# An antibody interface with phosphopantetheine adenylyltransferase

The target is phosphopantetheine adenylyltransferase from Gammaproteobacteria, an enzyme of coenzyme A biosynthesis, represented by a sequence that may cover only part of the protein. The site comprises β-strands, a neighbouring helix and adjoining loops.

Target sequence: MSTKAIYPGTFDPITNGHIDIVTRAASMFDKVVLAIAASPSKKPMFSLDERIALAEQATAHLVNVEVIGFQ

Starting antibody Fv: VH: EVQLVQSGAEVKKPGASVKVSCKASGYTSDDDFMHWVRQAPGQGLEWIGGIIFQIGDEVYRRKFQGRVTMTADTSTSTVYMELSSLRSEDTAVYYCARHDLFLYTYVWGQGTLVTVSS VL: DVQVTQSPSSLSASVGDRVTITCRSSQSMSDDEGPGAMSWYLHKPGKAPQLLIYETKTRASGVPDRFSGSGSGTDFTLTISSLQPEDFATYYCMQHFIVIITFGQGTKVEIK

Predicted complex (target, then binder):
Amino acid sequence: MSTKAIYPGTFDPITNGHIDIVTRAASMFDKVVLAIAASPSKKPMFSLDERIALAEQATAHLVNVEVIGFQ
Amino acid sequence: EVQLVQSGAEVKKPGASVKVSCKASGYTSDDDFMHWVRQAPGQGLEWIGGIIFQIGDEVYRRKFQGRVTMTADTSTSTVYMELSSLRSEDTAVYYCARHDLFLYTYVWGQGTLVTVSS
Amino acid sequence: DVQVTQSPSSLSASVGDRVTITCRSSQSMSDDEGPGAMSWYLHKPGKAPQLLIYETKTRASGVPDRFSGSGSGTDFTLTISSLQPEDFATYYCMQHFIVIITFGQGTKVEIK
């Protein structure tokens, strides 16, 4: 079993449902990577930078969660 | 529709490495994760690990950590799995699978037989 | 590590029989939707695995309604209500949590 989990998605923006899943993952794995897709084809409501910032704020209480963006 | 085409069968000696490719066509999603799964003769399906295609971030099952490397080439829509220090128990059919993270559905490659014989 | 134990390892059945296969997860990660869901696959030699059920109980496109899935918590079940000749295969449960997946050991369903 991996000690790392990866949670990819659009997160436009991150919801309480997403936070519940990330919180469960953070209790089970040494590291959780929340990977936010740019998703231009889905015409997201928030920019990638805005979605990253919102996700970082929403998961700031979880010490082993890292938020990254990708194209 | 997405299709996955894998590289051909390989025969290797113990201690060697093998690199299997998986080329995707009809790619339509930004949120894809590519898995590798194997089945040894007479055994069940075993997950090896996977990679986010777009950024090359990977996760491996602990059993394979240190022996497996997964990479992605976005310019050719191809992912690779390299398994090193091969043993006879690594003889298996290796599958790639594309994970659609919105629908939790998977598209599978045709499989690649890797035979490790001394 | 999450472990998934599948039973039975094999069974013999006749066409028309009701078949039940179970999987137990070592950890309760179940949510009928999302990271703890159970999937079921059919696998025949020389072919890629075929998805039957995802999200514990949702049939994949084109899968006959004789296949159904159920369960929650740590215990999950695949039921084939009336076995057909094309259903003789090995069946696997697969639990996923985000991108981490774990297969059961498989159940070989053989013709009696």

Numbering runs sequentially along each chain and follows no antibody convention. Every structure and effect on binding described here comes from computation rather than experiment. Each variant is compared with the parent sequence, meaning the best design up to that point.

## CDR-L3, CDR-H2 and the target strands

The first variant combines light-chain I98V and V99S in CDR-L3. Originally, Ile98 rests against target Ile6, Tyr7 and Ile21, and Val99 against target Ile6 and Pro8. The binder bearing both is predicted to hold the target better than the parent sequence, and the pair is carried forward. Val98 gives up target Ile21, while Ser99 hydrogen-bonds to the backbone of target Ile6, partly through its own backbone. CDR-L1 also loses its Ile21 contact but gains hydrogen bonds to target Phe11, Thr15 and Arg24. Strand-like pairing plausibly helps, although neither substitution is tested alone.

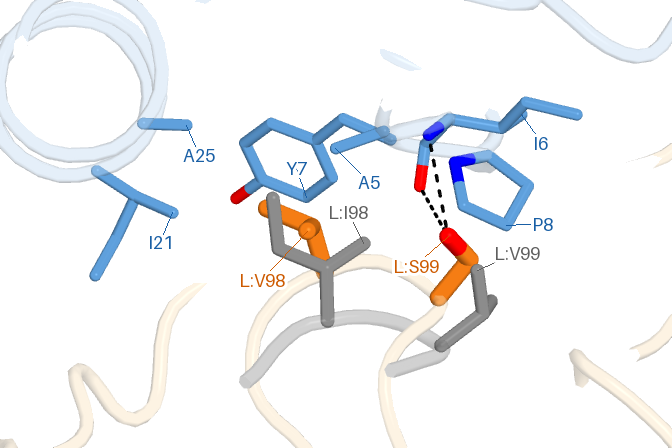
Light-chain I98V and V99S beside target Ile6, Tyr7, Pro8 and Ile21, with old side chains gray, new ones orange and target residues blue. These views use one predicted model apiece and draw its polar contacts as dashes; a bond that most other predictions lack is treated as absent in the text.

Heavy-chain F33Y, D57G and L101P come next, with light-chain S28D. Phe33 contacts target Ile6 and Pro8, Asp57 forms a salt bridge with target Lys4, Leu101 meets target Pro8, and the Ser28 backbone bonds to target Arg24. Following these substitutions, predicted binding is reduced, and the parent stays. Asp28 keeps the backbone bond, but Tyr33 has no stable contact, and Gly57 and Pro101 only graze the target. Lost packing and the lost salt bridge may both contribute.

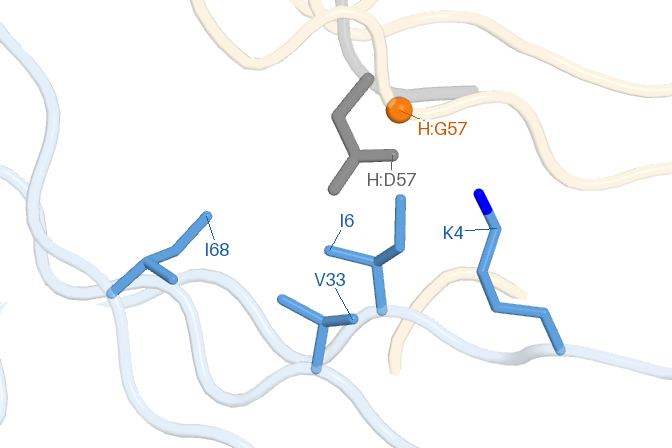
Heavy-chain D57G with target Lys4, Ile6, Val33 and Ile68.

Another variant joins heavy-chain D57S and E58T to light-chain D32K and S99T. Asp57 and the Glu58 backbone engage target Lys4, Asp32 contacts target Thr15, Gly17 and His18, and Ser99 pairs with target Ile6. Relative to the parent sequence, modelled binding deteriorates sharply, and the set is dropped. Both threonines preserve their predecessors' hydrogen bonds, whereas Ser57 loses the salt bridge, Lys32 disengages and other CDR-L1 bonds disappear. The changes at heavy-chain 57 and light-chain 32 are therefore the likelier causes.

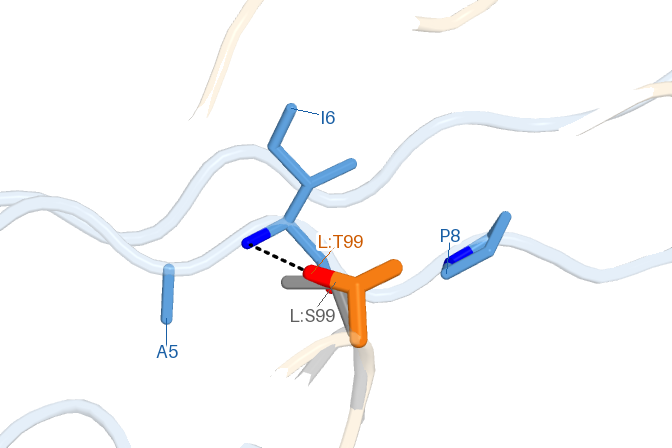
Light-chain S99T with target Ala5, Ile6 and Pro8.

Heavy-chain I52L alters a CDR-H2 residue lying against target Ile6 and Phe70. Compared with the parent sequence, it is predicted to enhance affinity, and it is retained. Leu52 keeps only the Phe70 contact, and CDR-L1 loses its bonds to target Phe11 and Thr15. Leucine's different branching may suit the aromatic ring, but the contacts do not explain the gain.

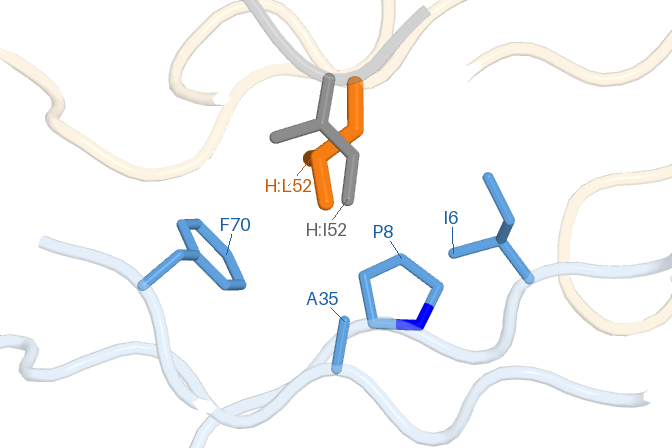
Heavy-chain I52L with target Ile6, Pro8, Ala35 and Phe70.

## CDR-L1 and the target helix

Light-chain G34E replaces a glycine with no stable target contact. Computed affinity stands about level with that of the parent sequence, which is kept. Glu34 now leans on target Ile21, a nonpolar partner that probably offers a carboxylate little.

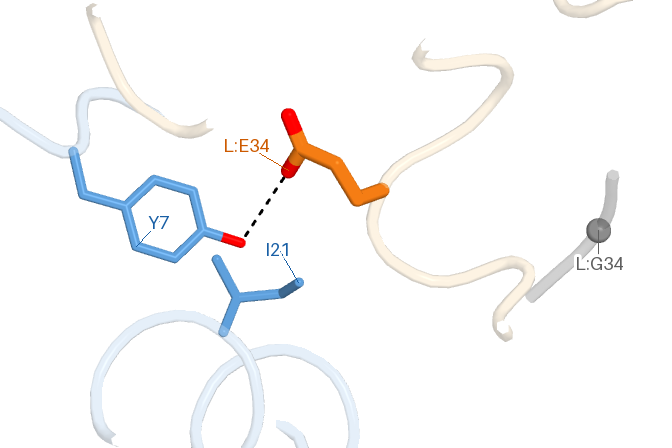
Light-chain G34E near target Tyr7 and Ile21, with the old binder superimposed on the new pose.

G34E then recurs with P35G, G36N and T56I, all at light-chain positions lacking stable contacts. Bearing these substitutions, the binder is expected to bind more strongly, and it becomes the parent. Glu34 hydrogen-bonds to target His18 and, through its backbone, to target Tyr7. Asn36 meets target Ile21, Gly35 brushes the surface, and Ile56 in CDR-L2 remains uninvolved. Light-chain Glu33 gains a salt bridge with target Arg24, despite approaching the like charge of target Asp20. Since G34E alone changes little, the accompanying substitutions appear necessary, perhaps because exchanging proline and glycine residues reshapes the loop.

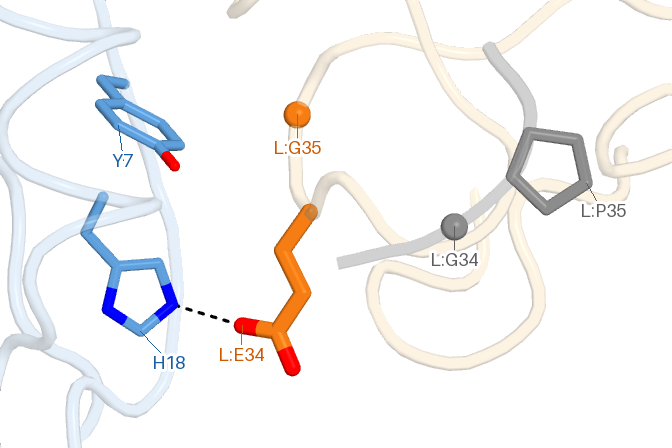
Light-chain G34E and P35G near target Tyr7 and His18, with the old binder superimposed on the new pose.

Light-chain E34Q neutralises the residue now bonded to target Tyr7 and His18. This binder is predicted to hold the target less well than the parent sequence and is set aside. Gln34 touches Tyr7 but makes neither hydrogen bond. Light-chain Glu33 loses its salt bridge, while light-chain Asp31 bonds to Tyr7. A rearranged loop lacking the backbone bond may matter more than the charge itself.

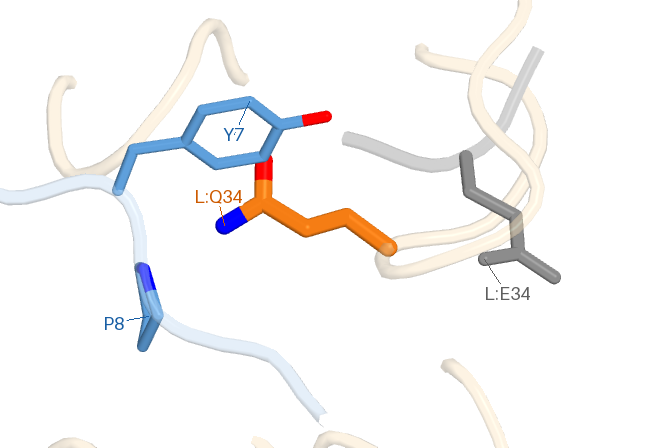
Light-chain E34Q near target Tyr7 and Pro8, with the old binder superimposed on the new pose.

## The heavy-chain loops and CDR-L3

Heavy-chain D31S and D57T remove aspartates that respectively touch target Ala37 and pair with target Lys4. Following the two substitutions, modelled binding is reduced, and neither is kept. Ser31 scarcely reaches Ala37, and Thr57 retains contact with target Ile6 without the salt bridge. Loss of that charge pair is again a plausible cause.

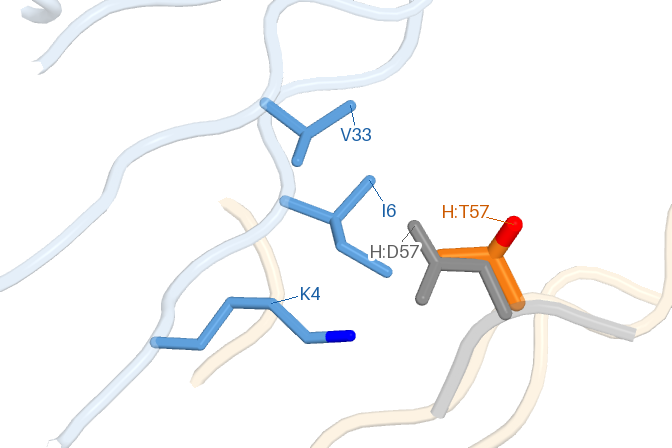
Heavy-chain D57T with target Lys4, Ile6 and Val33.

Light-chain H96L changes a CDR-L3 residue with no persistent target contact. Relative to the parent sequence, predicted binding improves, and the substitution is adopted. Leu96 also makes no stable contact, but light-chain Ile100 now reaches target Ala5. The effect is presumably indirect, through the positioning of the loop.

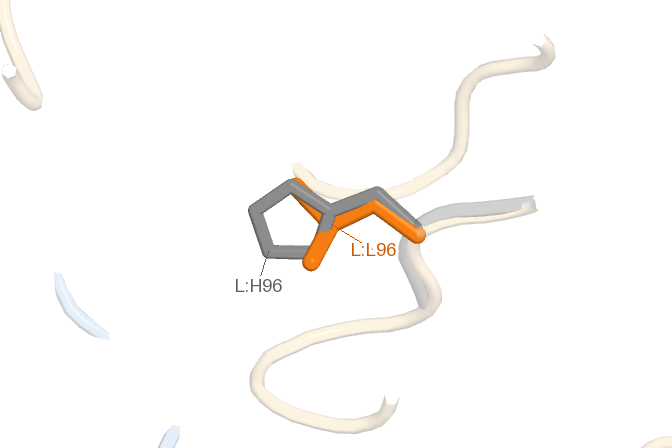
Light-chain H96L, with no target residue near enough to be drawn.

Heavy-chain L52F and light-chain V98A alter residues resting on target Phe70 and Tyr7, respectively. Together they are predicted to reduce affinity, so the parent stands. Ala98 still meets Tyr7, but Phe52 leaves Phe70 for target Ile6 and Pro8, and heavy-chain Phe33 loses its Ile6 contact. The larger ring may displace its neighbour, although the smaller alanine could also contribute.

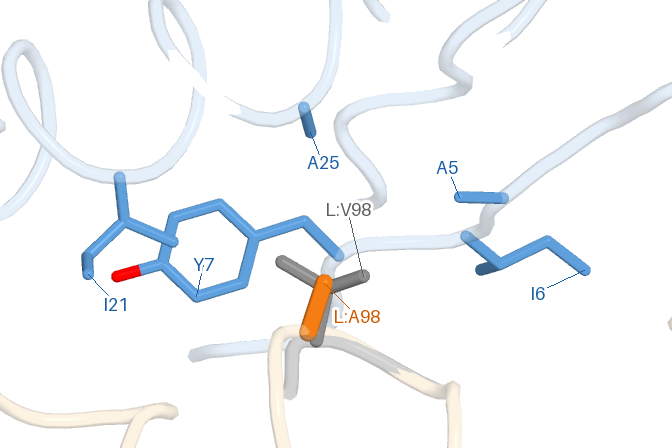
Light-chain V98A with target Ala5, Ile6, Tyr7, Ile21 and Ala25.

Heavy-chain Q54A shortens another side chain lying against target Phe70. Expected affinity is roughly level with that of the parent sequence, which remains in place. Ala54 maintains the contact, suggesting that the glutamine amide adds little.

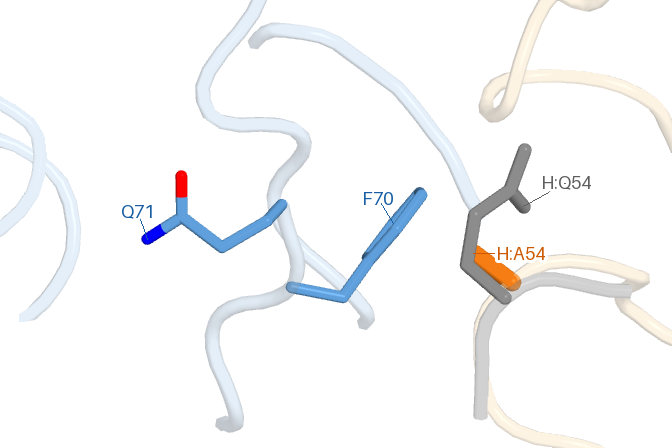
Heavy-chain Q54A with target Phe70 and Gln71.

## Around target Lys4 to Pro8

Heavy-chain D30S, D31G and V59L accompany light-chain E34D. In the parent, Asp30 touches target Gln71, Asp31 skims the surface, Val59 covers target Lys4 to Ile6, and Glu34 bonds to target Tyr7 and His18. With these substitutions, the binder is computed to bind less strongly and is discarded. Ser30 disengages, Gly31 remains marginal, and Leu59 loses Ile6. Asp34 loses His18 and still bonds to Tyr7, but no longer through its backbone. Poorer fit along the target strand may be responsible, though no single cause is isolated.

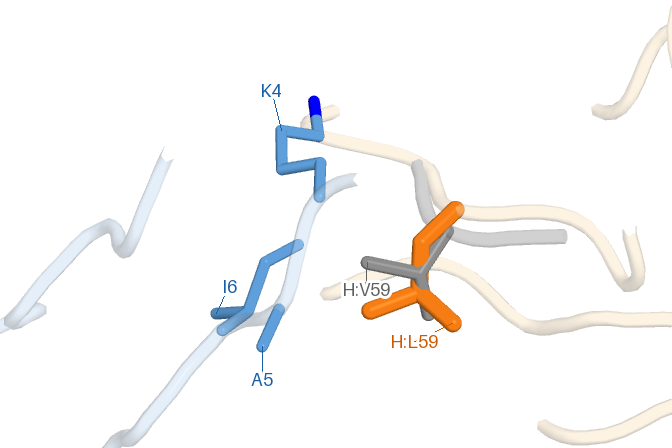
Heavy-chain V59L with target Lys4, Ala5 and Ile6.

Light-chain S99P replaces the serine paired with the backbone of target Ile6. The resulting binder is predicted to hold the target far less well than the parent sequence, so serine stays. Pro99 merely touches target Ala5. Heavy-chain Glu58 loses its bond to target Lys4, and heavy-chain Val59 its contacts with target Lys4 and Ala5. Proline lacks an amide hydrogen and constrains the backbone, which probably breaks the pairing and unsettles neighbouring contacts.

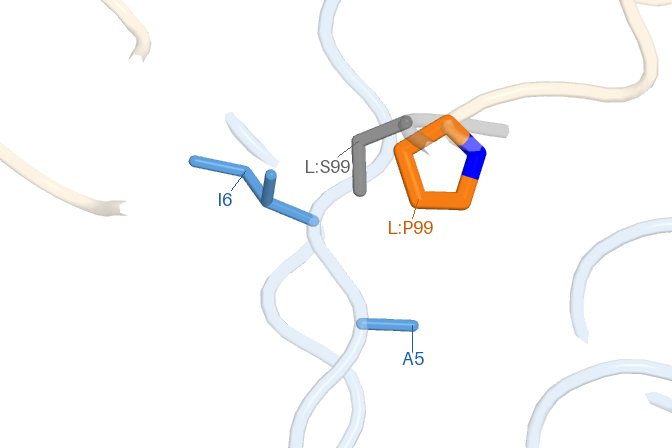
Light-chain S99P with target Ala5 and Ile6.

Light-chain E34V puts a nonpolar side chain at the position bonded to target Tyr7 and His18. Following this substitution, predicted binding is essentially unaltered, and the parent is kept. Val34 loses His18 but preserves the backbone bond to Tyr7. The glutamine and aspartate variants both lack that bond, which suggests that it matters more than the carboxylate.

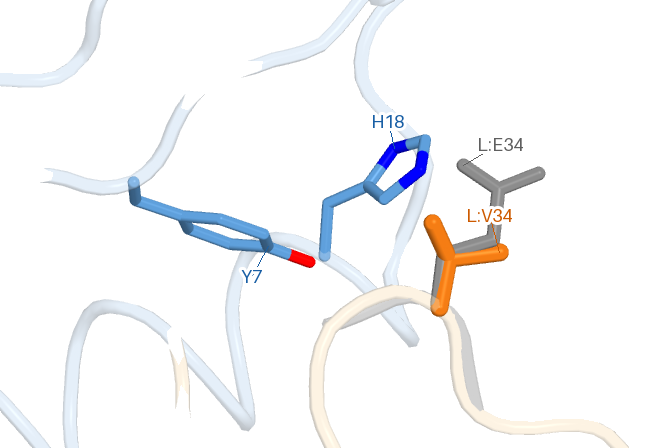
Light-chain E34V with target Tyr7 and His18.

Heavy-chain Q54A, E58T and L101D are combined with light-chain T58N. The original heavy-chain residues contact target Phe70, Lys4 and Pro8, respectively, while light-chain Thr58 has no stable partner. Modelled binding persists about unchanged, and the set is not adopted. Heavy-chain Ala54 and Thr58 preserve the earlier contacts, and light-chain Asn58 adds none. Asp101 exchanges Pro8 for a salt bridge with target Lys42, and heavy-chain Asp30 gains a bond to target Ser39. These polar gains may offset the lost packing.

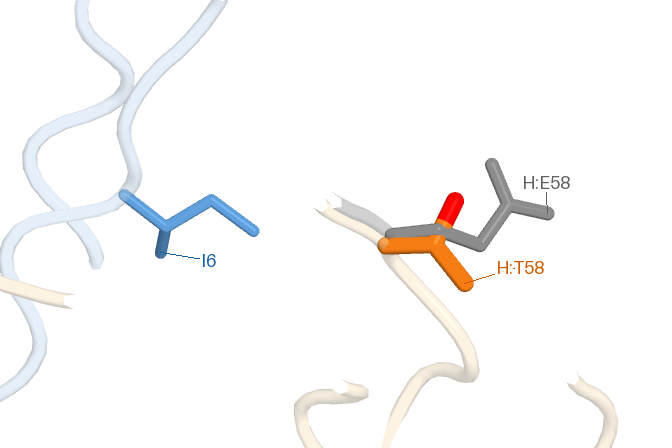
Heavy-chain E58T with target Ile6.

## The interface as a whole

The best design carries heavy-chain I52L and light-chain G34E, P35G, G36N, T56I, H96L, I98V and V99S. It is predicted to bind far better than the starting antibody, and its interface is modelled with confidence.

Final sequence: VH: EVQLVQSGAEVKKPGASVKVSCKASGYTSDDDFMHWVRQAPGQGLEWIGGILFQIGDEVYRRKFQGRVTMTADTSTSTVYMELSSLRSEDTAVYYCARHDLFLYTYVWGQGTLVTVSS VL: DVQVTQSPSSLSASVGDRVTITCRSSQSMSDDEEGNAMSWYLHKPGKAPQLLIYEIKTRASGVPDRFSGSGSGTDFTLTISSLQPEDFATYYCMQLFVSIITFGQGTKVEIK

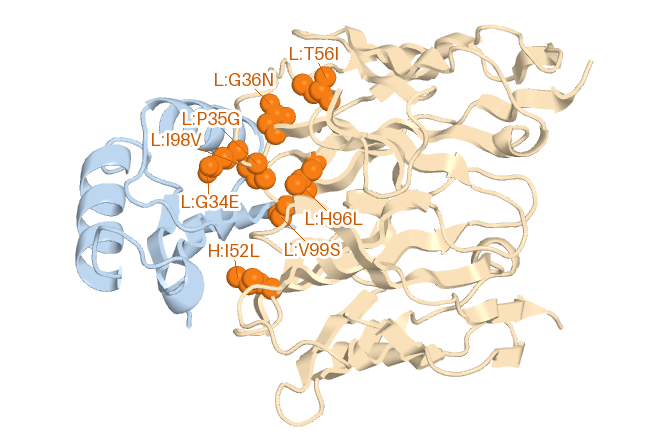
The whole final complex, with the target pale blue, the binder pale orange and side chains differing from the start as orange spheres.

The predictions favor a binder whose backbone hydrogen-bonds along target Lys4 to Tyr7, through heavy-chain 58 and light-chain 99 and 34. Serine suits light-chain 99, and either glutamate or valine suits light-chain 34 in the altered CDR-L1. Aspartate appears preferable at heavy-chain 57, opposite target Lys4, although it is only ever replaced alongside other substitutions.

Around these bonds, the models favor nonpolar packing: heavy-chain Leu52 on target Phe70, heavy-chain Phe33 and Val59 on target Ile6, and light-chain Val98 on target Tyr7, with light-chain Leu96 apparently helping indirectly. Light-chain Phe97 on the helix and Ile100 on target Ala5 and Phe29 complete the surface but are never varied. Heavy-chain 54 tolerates alanine.

The clearest thing to avoid is proline at light-chain 99. The predictions also disfavor changes at light-chain 34 that sacrifice its backbone bond and, less certainly, an uncharged residue at heavy-chain 57 or phenylalanine at heavy-chain 52.